The target is the PqqA binding protein of Pseudomonas entomophila.

Target sequence: MSFDRQQVPAWRPGYRFQYEPAQKGHVLLYPEGMIKLNDSAGLIGGLIDGQRSVAAIIDELQQQFPGVPEVADDIEQFMEVARAEHWITLA

Starting nanobody, numbered sequentially rather than by an antibody scheme: EVQLVESGGGLVQPGGSLTLSCAASGFTIGRSKMAWYRQAPGKKRELVAGILPSFFEKYMDSVKGRFTISRDNAKNSVYLQMNSLRAEDTAVYYCATSTNGDLSSFNEEFDLWGQGTLVTVSS

This is the structural model for those sequences.
């Protein structure tokens, strides 16, 4: 089954996405722990606003990185992992 | 034969540091999910830190900022750097992974575990 890019990601309640200078990167904070995101994940996570579809996120990052052919696949993998971990909803 | 072998445990004073290693043999860790769990006497085994495919490191609240998980694919190994150790970190530490390539979440069960390495934090 191909990924449905019309879905709109949103952070689940209790999860805070923020830049953490001590980690030199973005983190996702929640009561039981912390997720440290690498640079690519931080870019993707920064576009999650509950309004922008996955397709819109892909379009925006492809415009920023036009020479990177795997951007769409990376974004879809990010969303699948984040959904399976229950960090986001996809609606 | 596939296996995970932990090493690097020992006796350390509070405030001290240790680096745990987990070497995989019989398979390539690649982009597999990898985790460190710990079990103190009389307690349930608990997730300490995990590294998910490509994007994420996950930490339990009591170790965030003190412990760091990392992966070295060239050495086929995963590490746990433990700093600012406390008495409550005393436990047997286990490395774990899943050999099912479809698993991308710590919400699924791990099917391969190491034998463990003991960390004792005592003055």
């Amino acid at each position: 089954m191909s990924f449905d890019r019309q879905q709109v990601p949103a952070w689940r309640p209790g999860y805070r996405f923020q830049y953490e200078p001590a980690q030199k990167g973005h983190v996702l904070l929640y009561p039981e722990g912390m997720i440290k995101l690498n640079d690519s994940a931080g870019l993707i996570g920064g576009l999650i606003d509950g309004q922008r579809s996955v397709a819109a996120i892909i379009d925006e990052l492809q415009q920023q990185f036009p020479g990177v052919p795997e951007v769409a696949d990376d974004i879809e993998q990010f969303m699948e992992v984040a959904r399976a971990e229950h960090w986001i909803t996809l609606a | 034969e596939v296996q995970l072998v932990e090493s690097g445990g020992g006796l350390v004073q509070p405030g001290g540091s240790l680096t745990l290693s987990c070497a995989a043999s019989g398979f390539t860790i690649g982009r597999s999910k990898m985790a460190w769990y710990r079990q103190a006497p009389g307690k349930k085994r608990e997730l300490v830190a995990g590294i998910l495919p490509s994007f994420f490191e996950k930490y339990m609240d009591s170790v965030k900022g003190r412990f760091t998980i990392s992966r070295d694919n060239a050495k086929n190994s995963v590490y746990l750097q433990m700093n600012s150790l406390r008495a409550e970190d005393t436990a047997v530490y286990y490395c774990a992974t899943s050999t099912n390539g479809d698993l991308s979440s710590f919400n699924e069960e791990f099917d391969l575990w190491g034998q463990g390495t003991l960390v004792t934090v005592s003055s």

Every structure and every effect on binding described here comes from computation, with nothing measured in an experiment.

Problem: The starting nanobody is our reference. What happens when it takes p.Lys58Arg in CDR2 and p.Ser105Val in CDR3?

Solution: It is predicted to bind far more weakly. In the reference, Lys58 lies against target Ile35 and forms a salt bridge with Glu85, while Ser105 hydrogen-bonds to target Ala84 and Glu85. The variant cannot be placed reliably. Arginine keeps the charge, so its shape or valine's missing hydroxyl may be responsible.

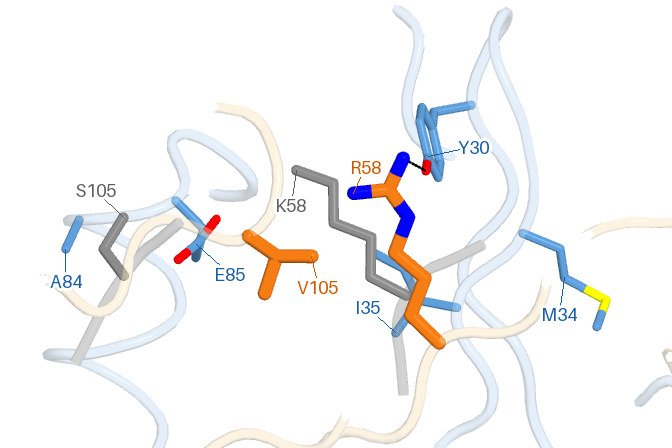
Changes p.Lys58Arg and p.Ser105Val, old side chains gray and new ones orange, with target Ile35, Ala84 and Glu85 in blue. Throughout, dashed lines are the polar contacts of just the one model drawn; a bond that most other predictions lack is treated as absent in the text.

Problem: How do p.Ser54Leu and p.Tyr59Thr, both in CDR2, fare?

Solution: The modelled interaction gets much weaker. Ser54 originally bonds through its backbone to target Asn38, and Tyr59 pairs backbones with target Met34 while resting against it. Threonine may cover that methionine poorly, but the new arrangement is too uncertain to tell.

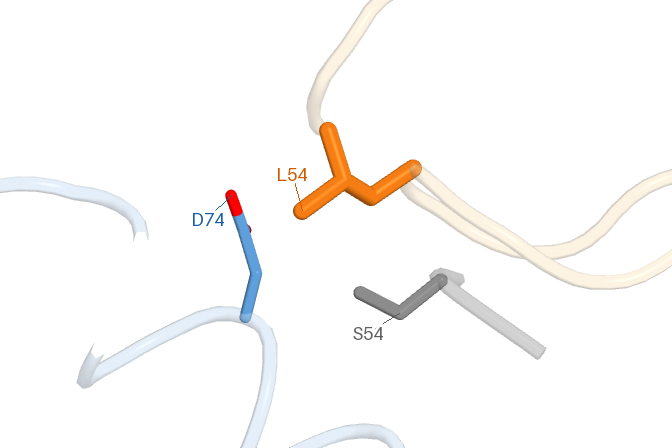
Change p.Ser54Leu near target Asp74, with the old binder overlaid on the new pose.

Problem: What about p.Arg31His in CDR1 with p.Glu57Tyr in CDR2?

Solution: This pair is expected to hurt badly. Arg31 only grazes target Gln77, whereas Glu57 lies along target Lys36, backbone bonded to backbone. No dependable complex emerges; removing a negative charge beside that lysine is a possible cause.

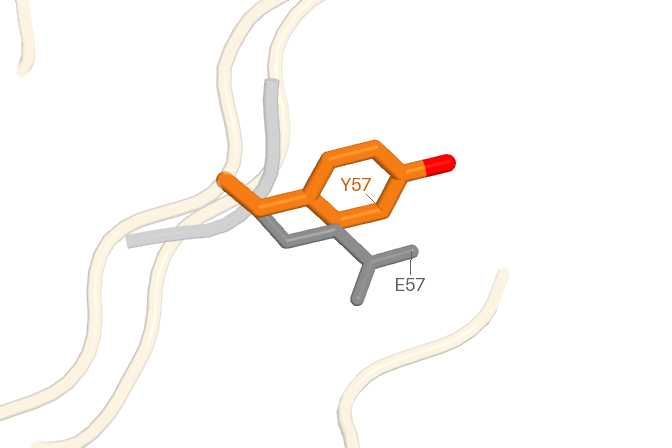
Change p.Glu57Tyr, with the old binder overlaid on the new pose and no target residue close enough to draw.

Problem: Suppose p.Glu57Tyr comes with p.Arg31Asn and p.Ser105Tyr instead?

Solution: Predicted binding is again far weaker, with no trustworthy placement. The recurring Tyr57 invites suspicion, but this step also replaces the small serine bonded to target Ala84 and Glu85, so the cause stays open.

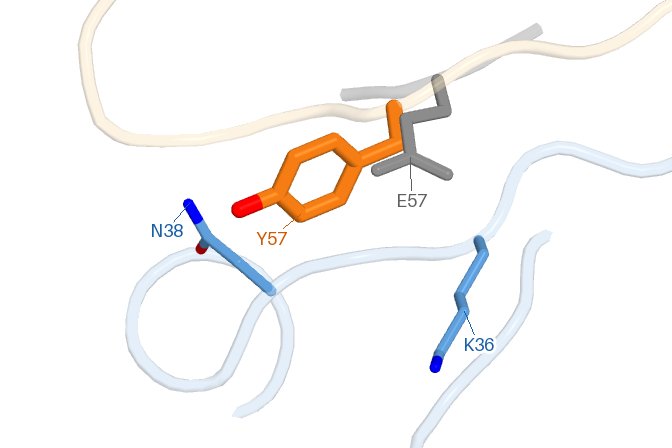
Change p.Glu57Tyr with target Lys36 and Asn38.

Problem: What follows from p.Phe56Lys in CDR2 and p.Asn107Tyr in CDR3?

Solution: The modelled interaction weakens sharply. In the reference, Phe56 nestles among target Ile35, Leu37, Phe78, Val81 and Trp87, and Asn107 hydrogen-bonds to target Ala84 and His86. The new contacts are uncertain, but burying a charge in such a hydrophobic pocket is probably costly.

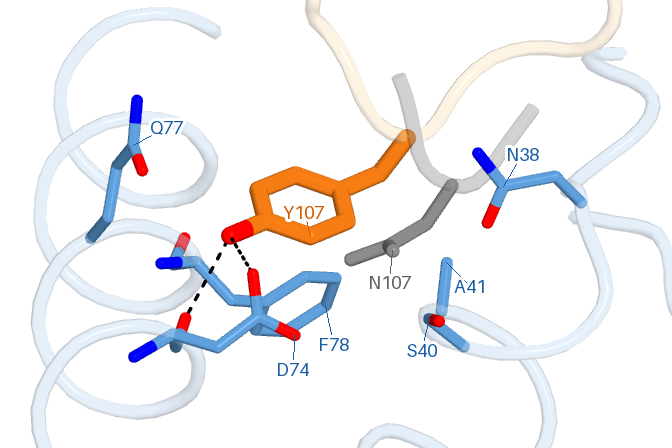
Change p.Asn107Tyr near target Asn38, Gln77 and Phe78, with the old binder overlaid on the new pose.

Problem: And if the changes are p.Phe56Tyr and p.Tyr59Ser?

Solution: The nanobody is predicted to bind much more weakly, and its position is unresolved. Tyrosine would bring a hydroxyl into the hydrophobic pocket, while serine removes the ring that covers target Met34. Either could explain the loss.

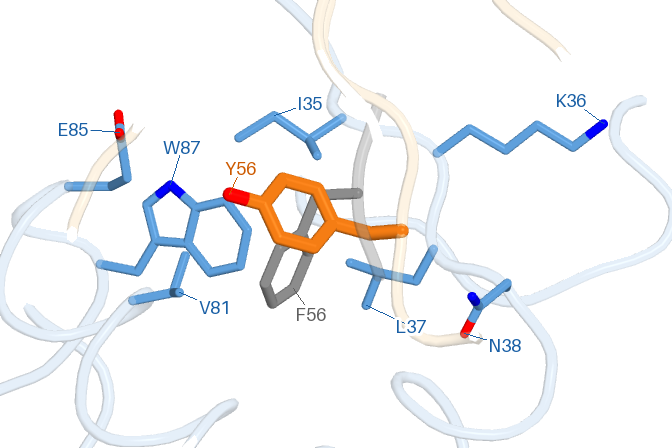
Change p.Phe56Tyr with target Ile35, Leu37, Val81 and Trp87.

Problem: What do p.Phe55Met and p.Lys58Met do in CDR2?

Solution: They probably weaken the modelled interaction. Met55 keeps phenylalanine's contacts with target Asn38, Gln77 and Phe78 and adds Ala41. Met58 still touches target Ile35 but cannot form the salt bridge. Despite some new packing elsewhere, binder Glu57, Tyr59 and Asp61 lose contacts, suggesting a loosened strand pairing.

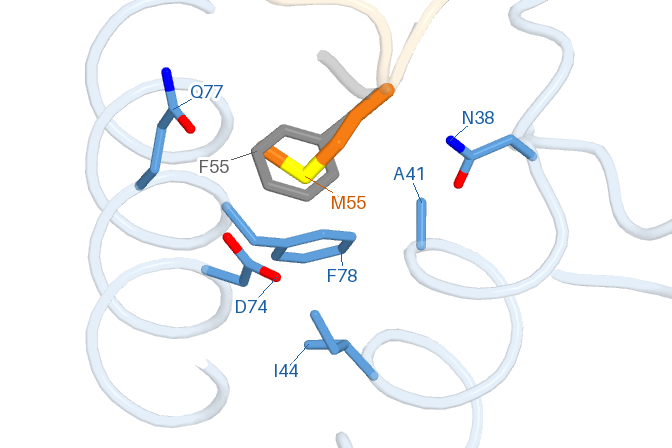
Change p.Phe55Met with target Asn38, Ala41, Gln77 and Phe78.

Problem: How does p.Phe55Met perform alongside p.Ser105His and p.Phe106Thr in CDR3?

Solution: Predicted binding is essentially unchanged, so the starting design remains the reference. Met55 trades target Gln77 for Ala41 and Asp74. His105 bonds to target Glu85 but leaves Ala84, and Thr106 loses phenylalanine's backbone bond to Glu85. Gains and losses appear to cancel.

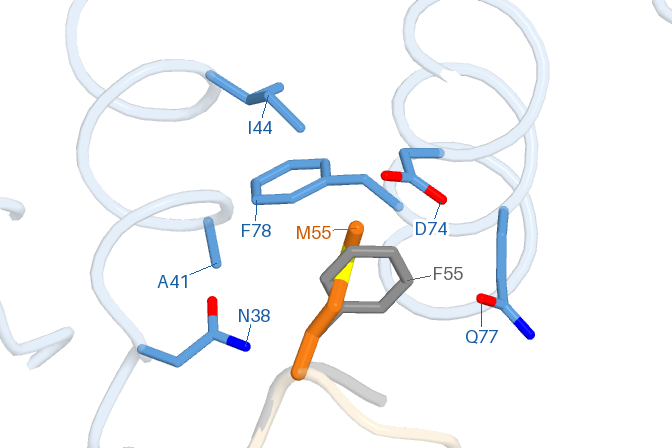
Change p.Phe55Met with target Ala41, Asp74 and Phe78.

Problem: Where do p.Pro53Glu and p.Phe56Gln, both in CDR2, lead?

Solution: They are expected to hurt greatly, and no convincing complex forms. Pro53 has no lasting target contact but may shape the loop. Glutamine, like the other replacements for Phe56, would put a polar group in a greasy pocket.

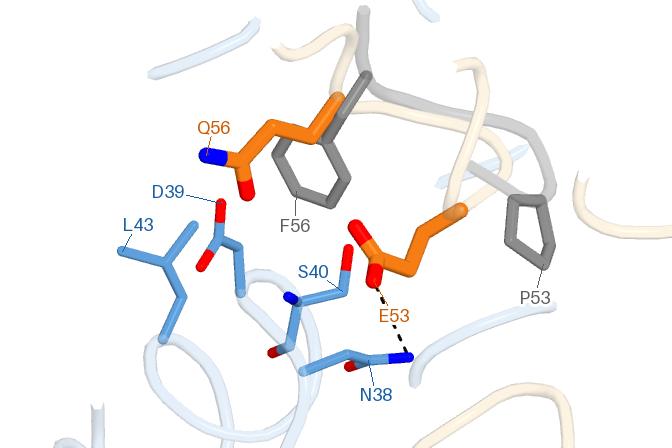
Changes p.Phe56Gln and p.Pro53Glu near target Asn38, Asp39 and Leu43, with the old binder overlaid on the new pose.

Problem: What if p.Lys58Leu accompanies p.Ser105Val?

Solution: Far weaker binding is predicted, without a reliable geometry. Both original side chains make polar contacts with target Glu85 that neither replacement can supply, which may leave its carboxylate short of partners.

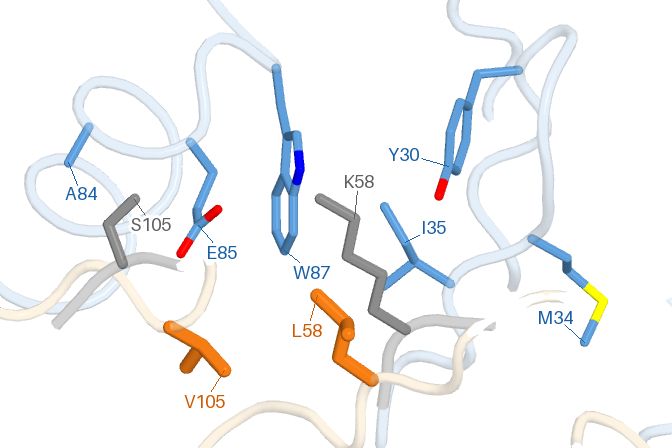
Changes p.Lys58Leu and p.Ser105Val with target Ile35, Ala84 and Glu85.

Problem: What comes of pairing p.Ser54Asn with p.Phe55Met?

Solution: This design is predicted to bind far more tightly and becomes the reference. Both positions keep their backbone bonds to target Asn38, and Met55 contacts target Ala41, Asp74 and Phe78. Binder Phe106 now rests on target Glu85, while binder Ser105 leaves Ala84. Flexible methionine may suit this helical surface, but it makes similar contacts in earlier steps without a gain, so the credit belongs to the pair.

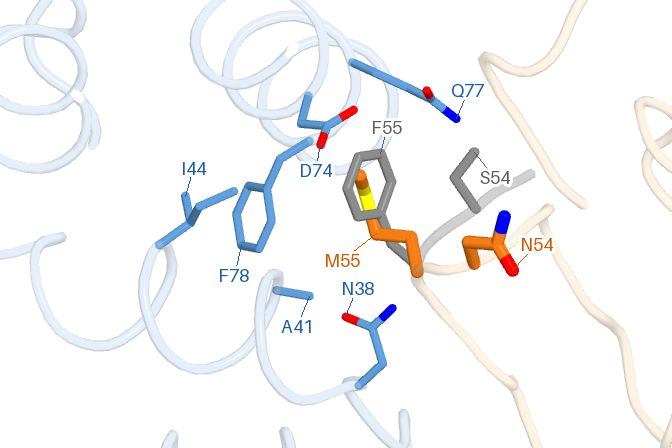
Changes p.Phe55Met and p.Ser54Asn with target Asn38, Ala41, Asp74 and Phe78.

Problem: On this reference, what is the effect of p.Glu57Gln, p.Ser105His and p.Phe106Arg?

Solution: The modelled interaction becomes much weaker. Gln57 retains the backbone bond to target Lys36 but no longer lies against it. His105 and Arg106 merely brush target Glu85, where their predecessors form hydrogen bonds. New packing by binder Leu52 and Pro53 apparently cannot compensate.

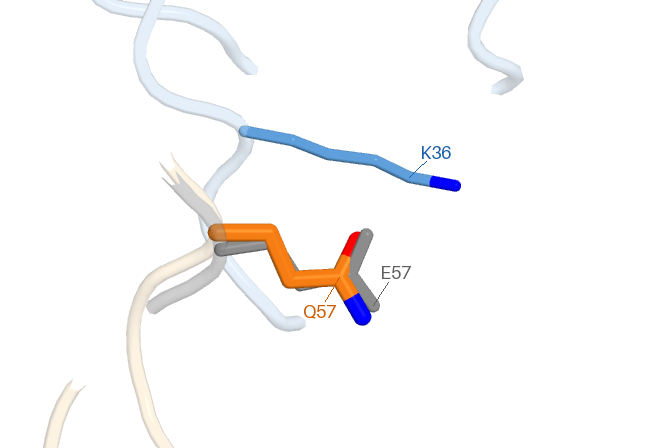
Change p.Glu57Gln with target Lys36.

Problem: How about p.Lys58Met with p.Phe106Gln?

Solution: This step is expected to hurt slightly. Met58 keeps target Ile35 and adds Trp87 but gives up the salt bridge, and binder positions 105 and 106 lose their bonds to target Glu85. Binder Lys33 now pairs with that glutamate, perhaps cushioning the loss.

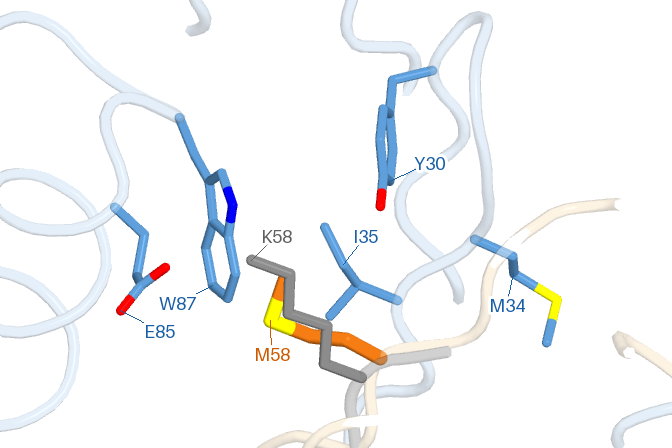
Change p.Lys58Met with target Ile35, Glu85 and Trp87.

Problem: What happens with p.Leu52Tyr in CDR2, plus p.Asn100Gly and p.Phe106Pro in CDR3?

Solution: The modelled interaction gets slightly stronger, and all three enter the reference. Where Leu52 touches only target Val81, Tyr52 also reaches Trp87 and hydrogen-bonds to Glu85. Binder Lys33 gains a salt bridge to that glutamate. These gains may be partly offset, since binder positions 54, 105 and 106 lose hydrogen bonds and binder Asp102 brings a like charge near Glu85. Position 100 has no persistent contact before or after.

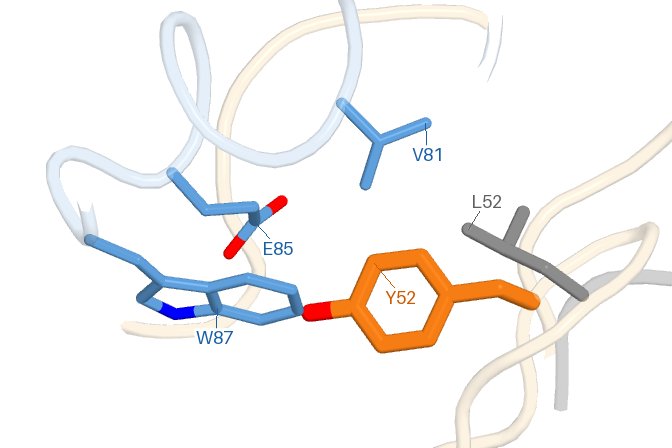
Change p.Leu52Tyr with target Val81, Glu85 and Trp87.

Problem: What do p.Gly30Ser and p.Lys33Asn do in CDR1?

Solution: They are expected to help slightly and are carried forward. Neither new residue steadily touches the target. The salt bridge from Lys33 to target Glu85 disappears, while binder Glu57 settles back against target Lys36. These contacts do not clearly explain the gain.

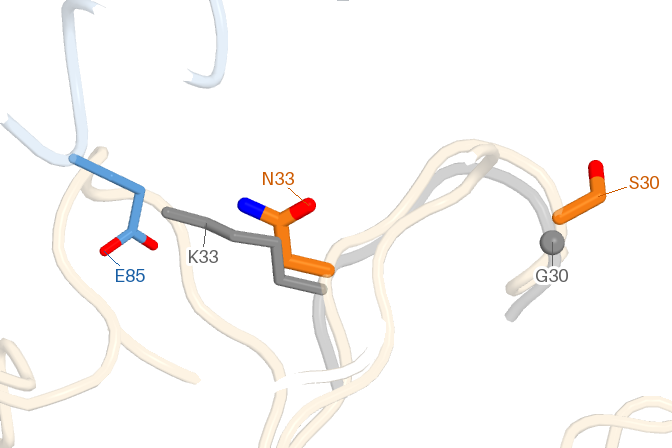
Changes p.Lys33Asn and p.Gly30Ser with target Glu85.

The best design overall carries p.Gly30Ser, p.Lys33Asn, p.Leu52Tyr, p.Ser54Asn, p.Phe55Met, p.Asn100Gly and p.Phe106Pro. It is predicted to bind far more tightly than the starting nanobody, through a confidently modelled interface.

Final sequence: EVQLVESGGGLVQPGGSLTLSCAASGFTISRSNMAWYRQAPGKKRELVAGIYPNMFEKYMDSVKGRFTISRDNAKNSVYLQMNSLRAEDTAVYYCATSTGGDLSSPNEEFDLWGQGTLVTVSS

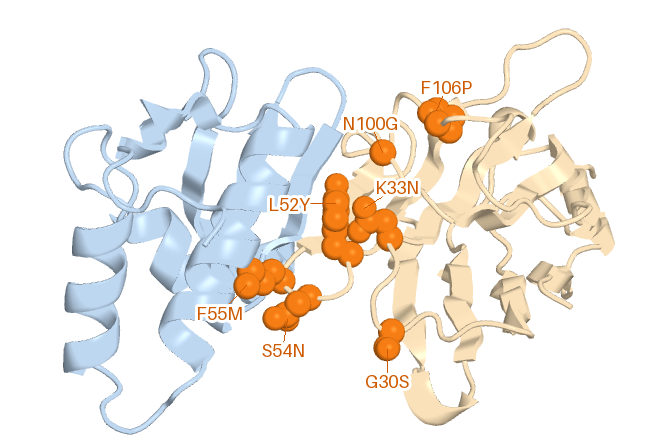
The final complex, target pale blue and binder pale orange, with side chains that differ from the start as orange spheres.

What, then, does this target want? The predictions favor a binder whose backbone at positions 55, 57, 59 and 61 pairs with target Asn38, Lys36, Met34 and Glu32, respectively. Along that stretch they favor Phe56 in the hydrophobic pocket, acidic Glu57 beside target Lys36 and aromatic Tyr59 over target Met34. The largest predicted gain comes from polar Asn54 together with flexible, nonpolar Met55. Target Glu85 appears to need polar partners, supplied here by the binder's positive Lys58, Tyr52 hydroxyl and Leu103 backbone.

The predictions argue against polar groups at binder position 56, small residues at 59, losing the acid at 57, and replacing Lys58 while making position 105 nonpolar. Because every step combines changes, each of these preferences remains an inference.